User: The target is MerR, the transcriptional regulator of the mercury resistance operon in Pseudomonadota. Where does this 71-residue minibinder sit on it?

Target: MSYCLSIGALARRTGVKVETIRYYEKIGLLAAPARSAGDHRQYREPALRRLVFIRRARELGFTLDEVRELLALADGGGSCQEVKNVALAHLAGVRERIADLQRLAGSLETLTRRCETASGAAGHCPLIDDLLGG

Starting binder: GMTFTEQFDLLRELAIRHGLRHGSEAAALRFVAAARRFARRNGLDRYIQDDQPFDQLEFEVREAFRRRAAQ

Modelled complex:
Amino acid sequence: MSYCLSIGALARRTGVKVETIRYYEKIGLLAAPARSAGDHRQYREPALRRLVFIRRARELGFTLDEVRELLALADGGGSCQEVKNVALAHLAGVRERIADLQRLAGSLETLTRRCETASGAAGHCPLIDDLLGG
Amino acid sequence: GMTFTEQFDLLRELAIRHGLRHGSEAAALRFVAAARRFARRNGLDRYIQDDQPFDQLEFEVREAFRRRAAQ
């Protein structure tokens, strides 16, 4: 009997949140998993390896469409070198996106900290509702 | 500092907390919409053209509320 992971175990092993795993399934980056007799998702090692790859590429700043391209090449029998070459071809765009994302993250961090310091008693972040508009 | 992924994980947590505090998934989704509008106002057109981080965030927030209701 092969070893299977629950979605929670997969999340803990990979550092990817359950909600993110579910999103990757929704958009087809991960195959729909098998189900146990109790209707729980079951994941095997290929899903684990695929998720680790997706996570690492996303951390480097690849878009999900770029990750899909790399996975399609690998699924179609492309060598590790071919996948690497395609990833390197996207590198300049990745670097630009990282810079933009870092600016965005900084701005959003400032906003979320302001919302966290708001009073919890009333609808505490009028900034959330209208802050971004004005 | 925090990586981009870590920052969006924090935004997800904040959105969920906001929704739980206000008793609704809709409130959490309004937080996501506000964050998306903030990003747009700051001229991140290349990033907004992708739109993927906010589509992912919206889905993840919905999934978190769905999972909570199932417990």

Advisor: Binder helices 1 and 2 cover a hydrophobic surface that includes target L101, L104, L108 and L132. Helix 3 lies against a more polar patch around target E19, T20, R22 and Y23. All structures and binding effects here are computed estimates, untested by experiment. Each trial makes a substitution in the template, meaning the best design so far.

User: What does E60D do in helix 3?

Advisor: Binder E60 rests against target E19 and T20, with a hydrogen bond to T20. The variant scores below the starting design. It cannot be placed reliably, so its contacts are unknown. Aspartate keeps the charge but may be too short to reach the threonine.

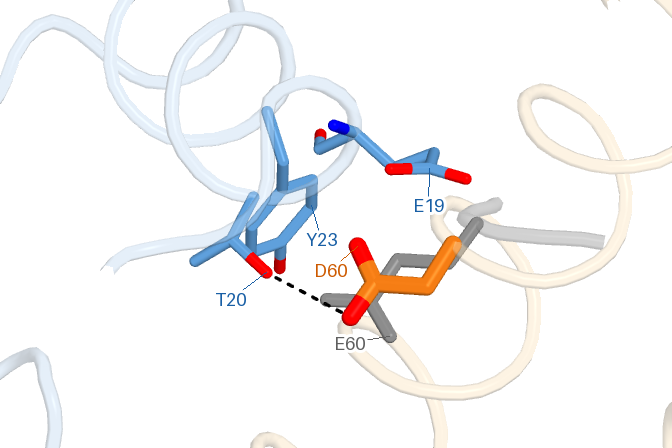
E60D beside target E19, T20 and Y23, with the old side chain gray, the new one orange and target residues blue. Each close-up shows one of several predicted models, with close polar atoms joined by dashes; the discussion ignores those that don't recur across predictions.

User: Binder Q56, in the same helix, touches target Y23. What about Q56F?

Advisor: Predicted binding is far weaker, and no dependable arrangement of the complex emerges. A rigid ring may not fit where the slimmer, polar glutamine does.

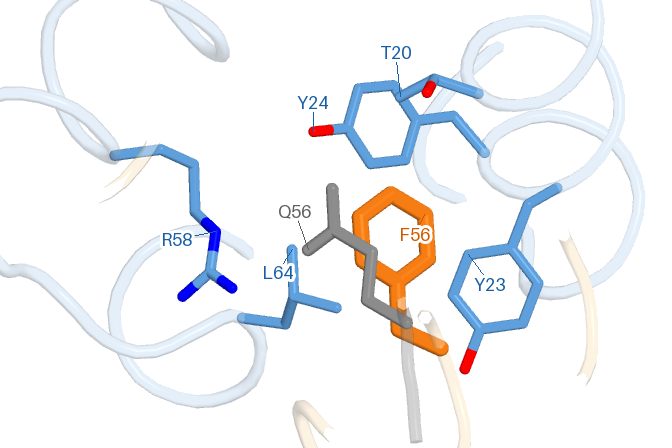
Q56F among target Y23, Y24, R58 and L64.

User: And F59I, where the binder's ring lies against target R22, Y23 and K26?

Advisor: By the model, this variant is much less likely to bind. Its placement is uncertain, but a branched isoleucine probably cannot replace the broad, flat surface that the ring offers those side chains.

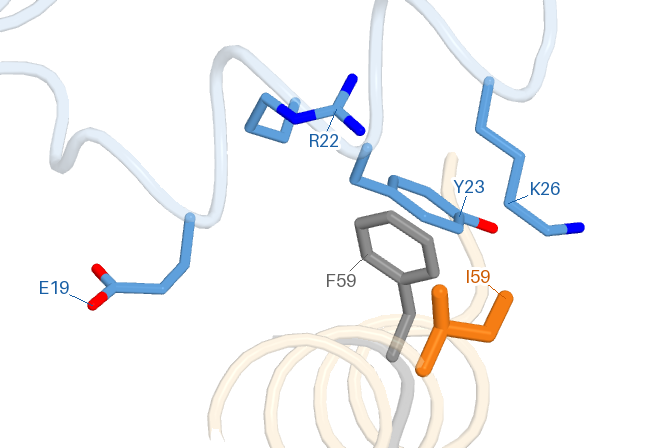
F59I laid onto the template's pose, near target R22, Y23 and K26.

User: What happens with the charge reversal E63K?

Advisor: Binder E63, in helix 3, touches target E19 and forms a salt bridge with target R22. The substitution is predicted to destabilize the complex greatly. There is no trustworthy pose to inspect, though lysine would presumably turn attraction to the arginine into repulsion. The starting design remains the template.

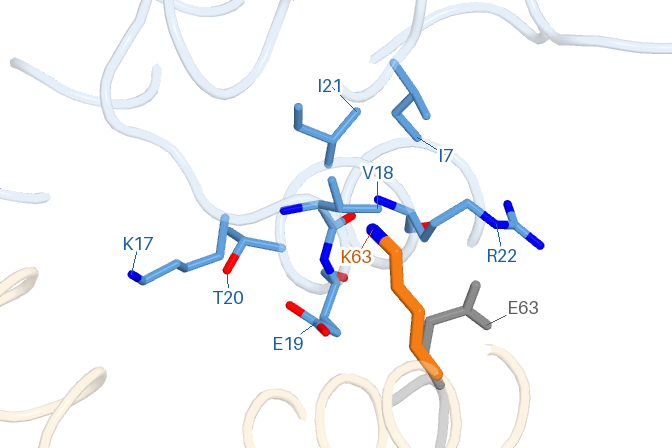
E63K laid onto the template's pose, near target V18, E19 and R22.

User: In helix 1, binder L14 contacts target T112. How does L14M fare?

Advisor: It scores above the starting design and becomes the template. Methionine lies against target L108 and E109, perhaps because a longer, unbranched chain adapts better to that surface. Elsewhere, binder L11 replaces Q7 against target A105, and binder R37 takes over from R41 in hydrogen bonding to the backbone of target L131.

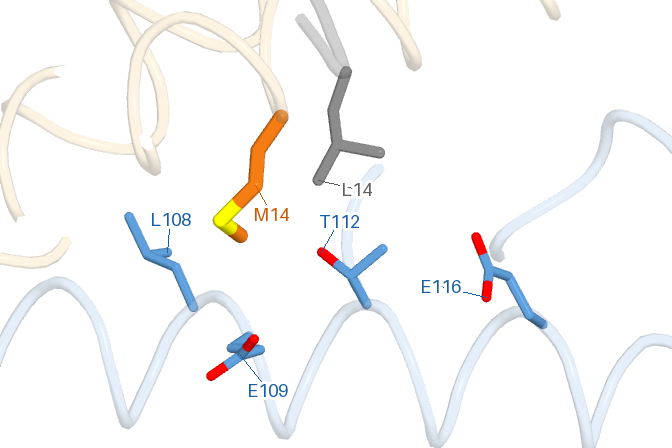
L14M with target L108, E109, T112 and E116.

User: What if M14P puts proline in that spot beside target L108 and E109?

Advisor: Predicted binding becomes much weaker. Proline makes no lasting contact with the target, and the new interactions of binder L11 with target A105 and binder R37 with target L131 disappear. Lacking a backbone amide hydrogen, proline probably distorts helix 1 as well.

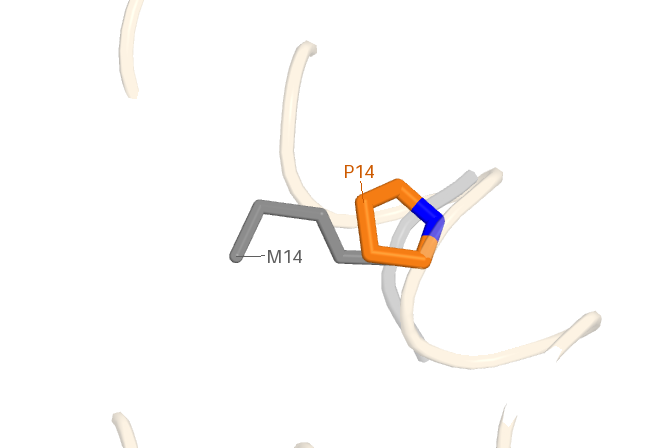
M14P, with the earlier binder laid onto the new pose.

User: Back at binder E60, which hydrogen bonds to target T20, what does E60F do?

Advisor: It scores far below the template, with no well-defined binding position. A phenyl ring cannot accept that hydrogen bond. Together with E60D, this suggests that the position needs both the reach and the polar tip of glutamate.

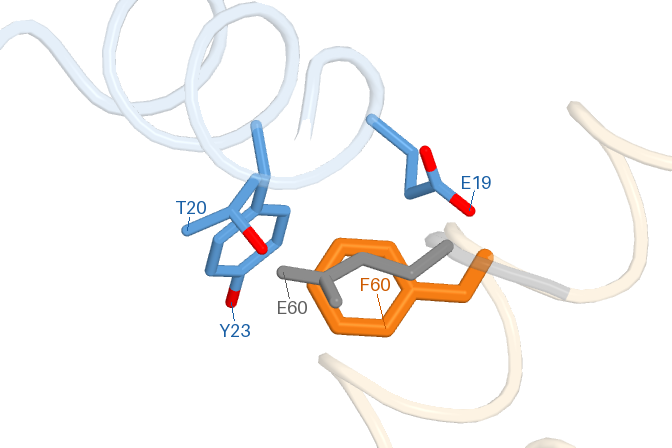
E60F beside target E19, T20 and Y23.

User: Binder R12, in helix 1, sits against target K17. What about R12F?

Advisor: This is predicted to stabilize the complex, and it joins L14M in the template. The ring contacts target K17 and E19, while binder D9 and E60 gain salt bridges to that lysine. Binder F4 also gains a backbone hydrogen bond with target E59. Removing a positive neighbor plausibly frees the lysine to pair with the binder's acidic groups.

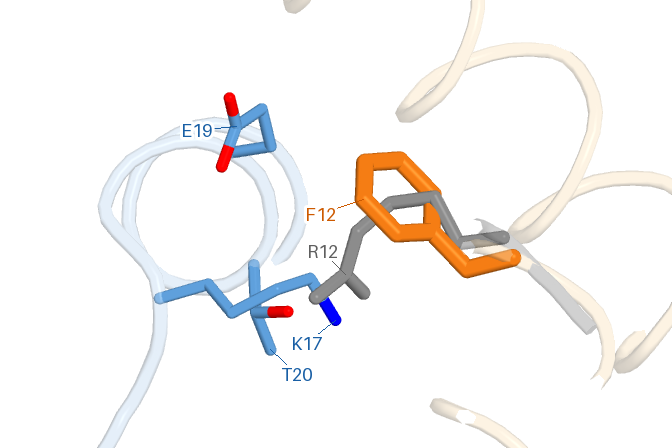
R12F with target K17, E19 and T20.

User: F12Y adds a hydroxyl to that ring beside target K17 and E19. What follows?

Advisor: Predicted binding is weaker, so phenylalanine stays. Tyrosine touches only target K17, and binder T3 and F4 lose interactions with target E59 and G61, although binder R17 gains a salt bridge to target E116. The hydroxyl may be awkward to accommodate, but the contacts do not establish why.

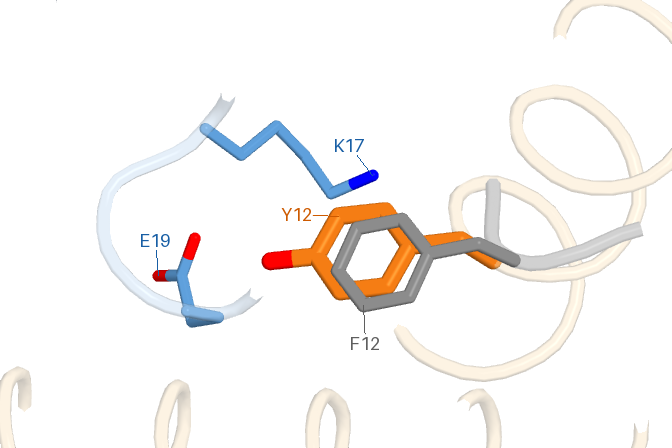
F12Y beside target K17 and E19.

User: In helix 2, binder R37 hydrogen bonds to the backbone of target L131. How does R37D compare?

Advisor: It scores about level with the template and is not kept. Aspartate has no consistent partner on the target, which suggests that the arginine's hydrogen bond contributes little overall.

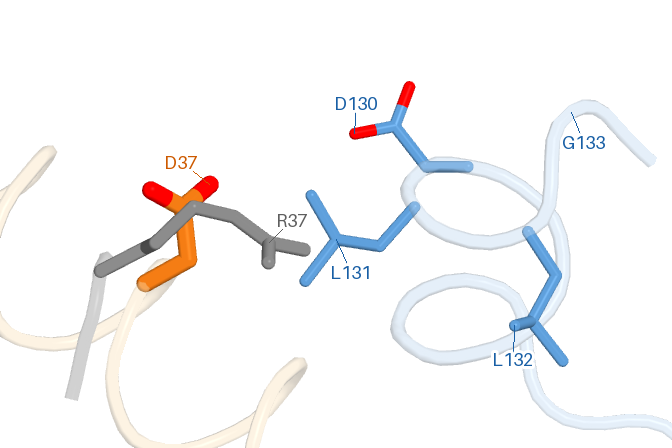
R37D near target D130, L131, L132 and G133.

User: What about Q7R in helix 1?

Advisor: Binder Q7 touches target L101 and Q102 and hydrogen bonds to the latter's backbone. Predicted binding is essentially unchanged, and the template keeps glutamine. Arginine touches the same residues and also hydrogen bonds to target Q102, so either long polar chain seems to serve.

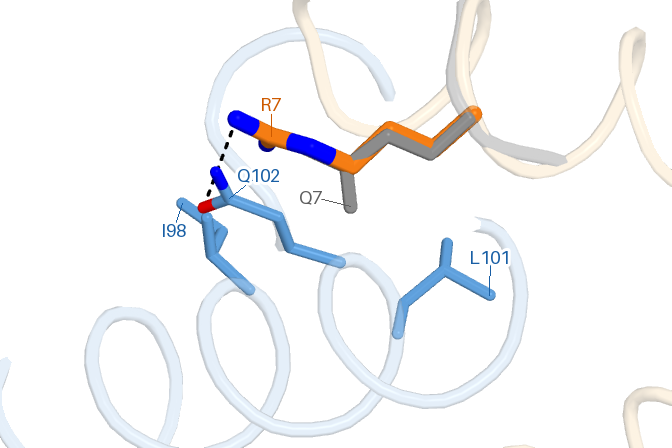
Q7R with target I98, L101 and Q102.

User: Binder F31, in helix 2, now contacts target T112. What does F31Q do?

Advisor: The model makes this variant far less likely to bind and gives it no reliable placement. Glutamine removes a large nonpolar surface, which may support both the interface and the packing of the binder's own helices.

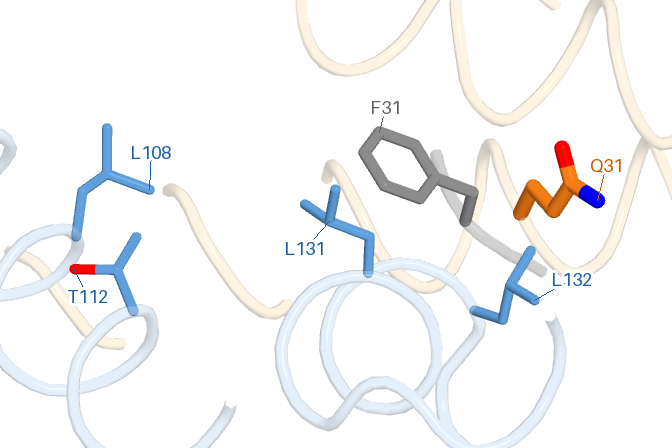
F31Q among target L108, T112, L131 and L132.

User: Binder P53, near the start of helix 3, has no persistent target contact. And P53D?

Advisor: Predicted binding is stronger, and the substitution enters the template. Aspartate forms a salt bridge with target R58, and neighboring binder Q52 gains contact with target L64, while binder F38 loses touch with target L108. The new charge pair is the likeliest source of the gain.

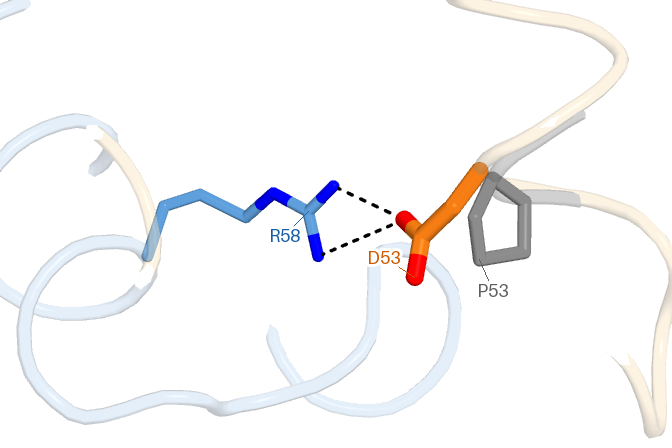
P53D beside target R58.

User: How about A64Y, where the helix 3 alanine touches target E19?

Advisor: The complex is predicted to be about as stable as before, so alanine stays. Tyrosine touches the same glutamate and finds no new partner. There appears to be room for bulk here, but little for it to do.

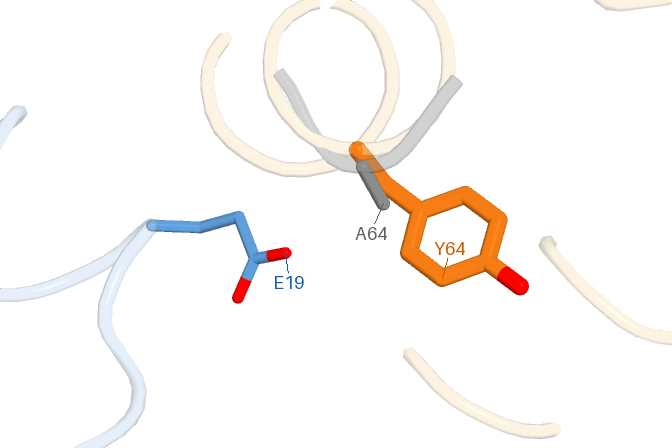
A64Y beside target E19.

User: Binder A39, in helix 2, meets target L104. What is the effect of A39S?

Advisor: It scores far below the template. Serine holds no regular contact with the target, the binder shifts, and binder T3 and F4 lose interactions with target E59 and I98. A hydroxyl is probably costly to bury against leucine, where it gives up water without gaining a partner.

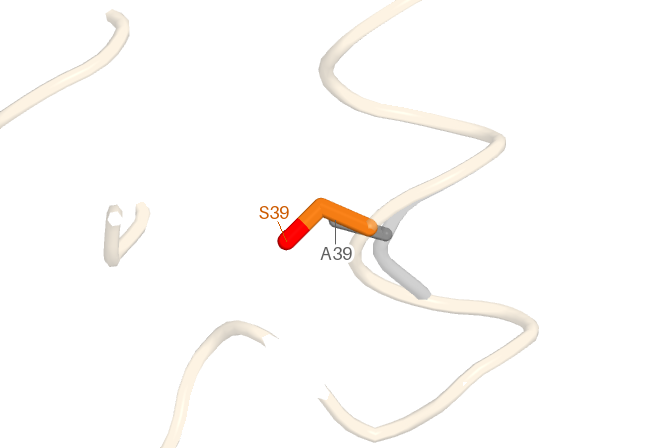
A39S, with the earlier binder laid onto the new pose.

User: What does Q52N do at the start of helix 3?

Advisor: Binder Q52 lies against target L64 and D65, hydrogen bonding to their backbones and to the aspartate's side chain. The variant is about equally likely to bind, by the model, and is not carried forward. The shorter asparagine keeps only the side-chain bond to target D65. The contacts do not explain why the losses cost so little.

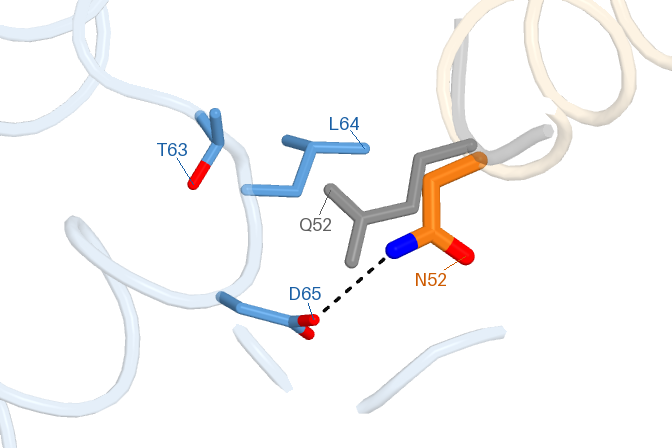
Q52N with target T63, L64 and D65.

User: Binder L44, in the loop after helix 2, touches target D100, R103 and L104. What about L44A?

Advisor: It is predicted to destabilize the complex, so leucine stays. Alanine no longer engages the target, the pose moves, and binder T3 and F4 lose interactions with target E59 and G61. Leucine's bulk likely helps hold the binder in register.

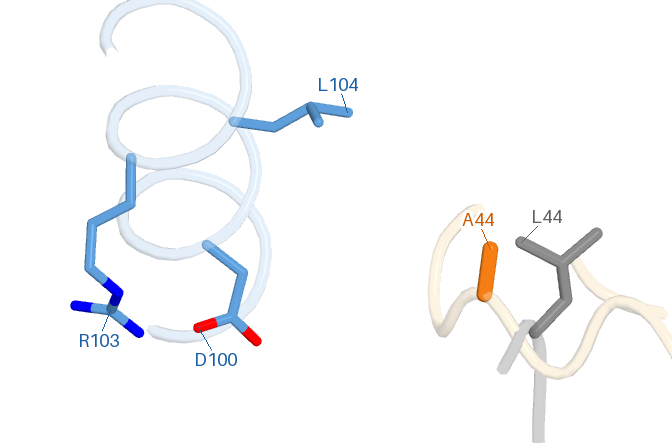
L44A near target D100, R103 and L104.

User: And F59Y, at the binder ring facing target R22, Y23 and K26?

Advisor: It scores about the same as the template, which stays as it is. Tyrosine preserves those contacts. Set beside F59I, this suggests that the aromatic ring is what matters and that a hydroxyl is tolerated here.

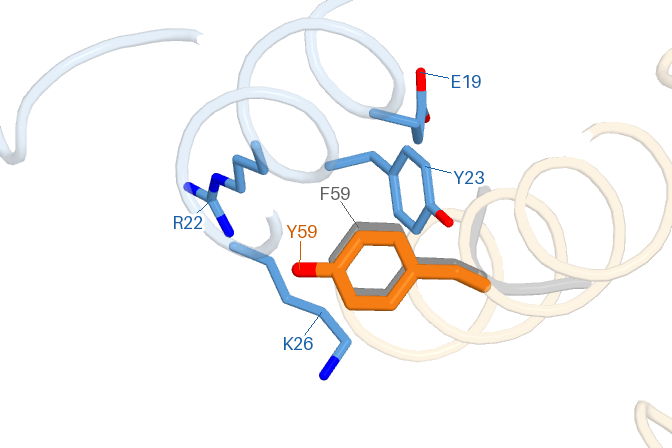
F59Y with target E19, R22, Y23 and K26.

User: Which design comes out best overall?

Advisor: The one carrying L14M, R12F and P53D. It scores far above the starting design, and its interface is predicted with confidence.

Final binder: GMTFTEQFDLLFEMAIRHGLRHGSEAAALRFVAAARRFARRNGLDRYIQDDQDFDQLEFEVREAFRRRAAQ

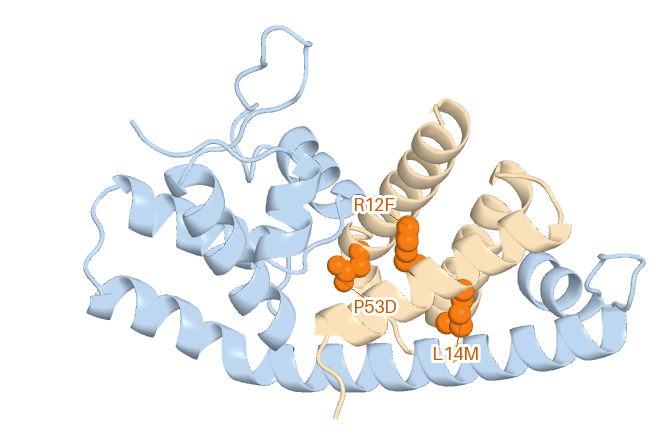
The final complex, with the target pale blue, the binder pale orange and the side chains changed by R12F, L14M and P53D as orange spheres.

User: What does this target want from a binder?

Advisor: The predictions favor nonpolar side chains along target L101 to L108: a flexible methionine at binder position 14, phenylalanine at 31, alanine at 39 and leucine at 44. Binder F4, L11, F38 and F54 also cover this surface, though no trial tests them.

On the polar patch, they favor matched charges and sufficient reach. Binder D53 pairs with target R58, binder E60 with target K17 and T20, and binder E63 with target R22. Binder position 12 does better with phenylalanine than with arginine or tyrosine, position 56 suits glutamine, and position 59 takes either phenylalanine or tyrosine. Binder positions 7, 37, 52 and 64 tolerate the substitutions tried, without predicted gain.

The predictions argue against proline at binder position 14, polar groups at 31 or 39, trimming 44, phenylalanine at 56, losing the ring at 59, a shorter or nonpolar side chain at 60, and a positive charge at 63.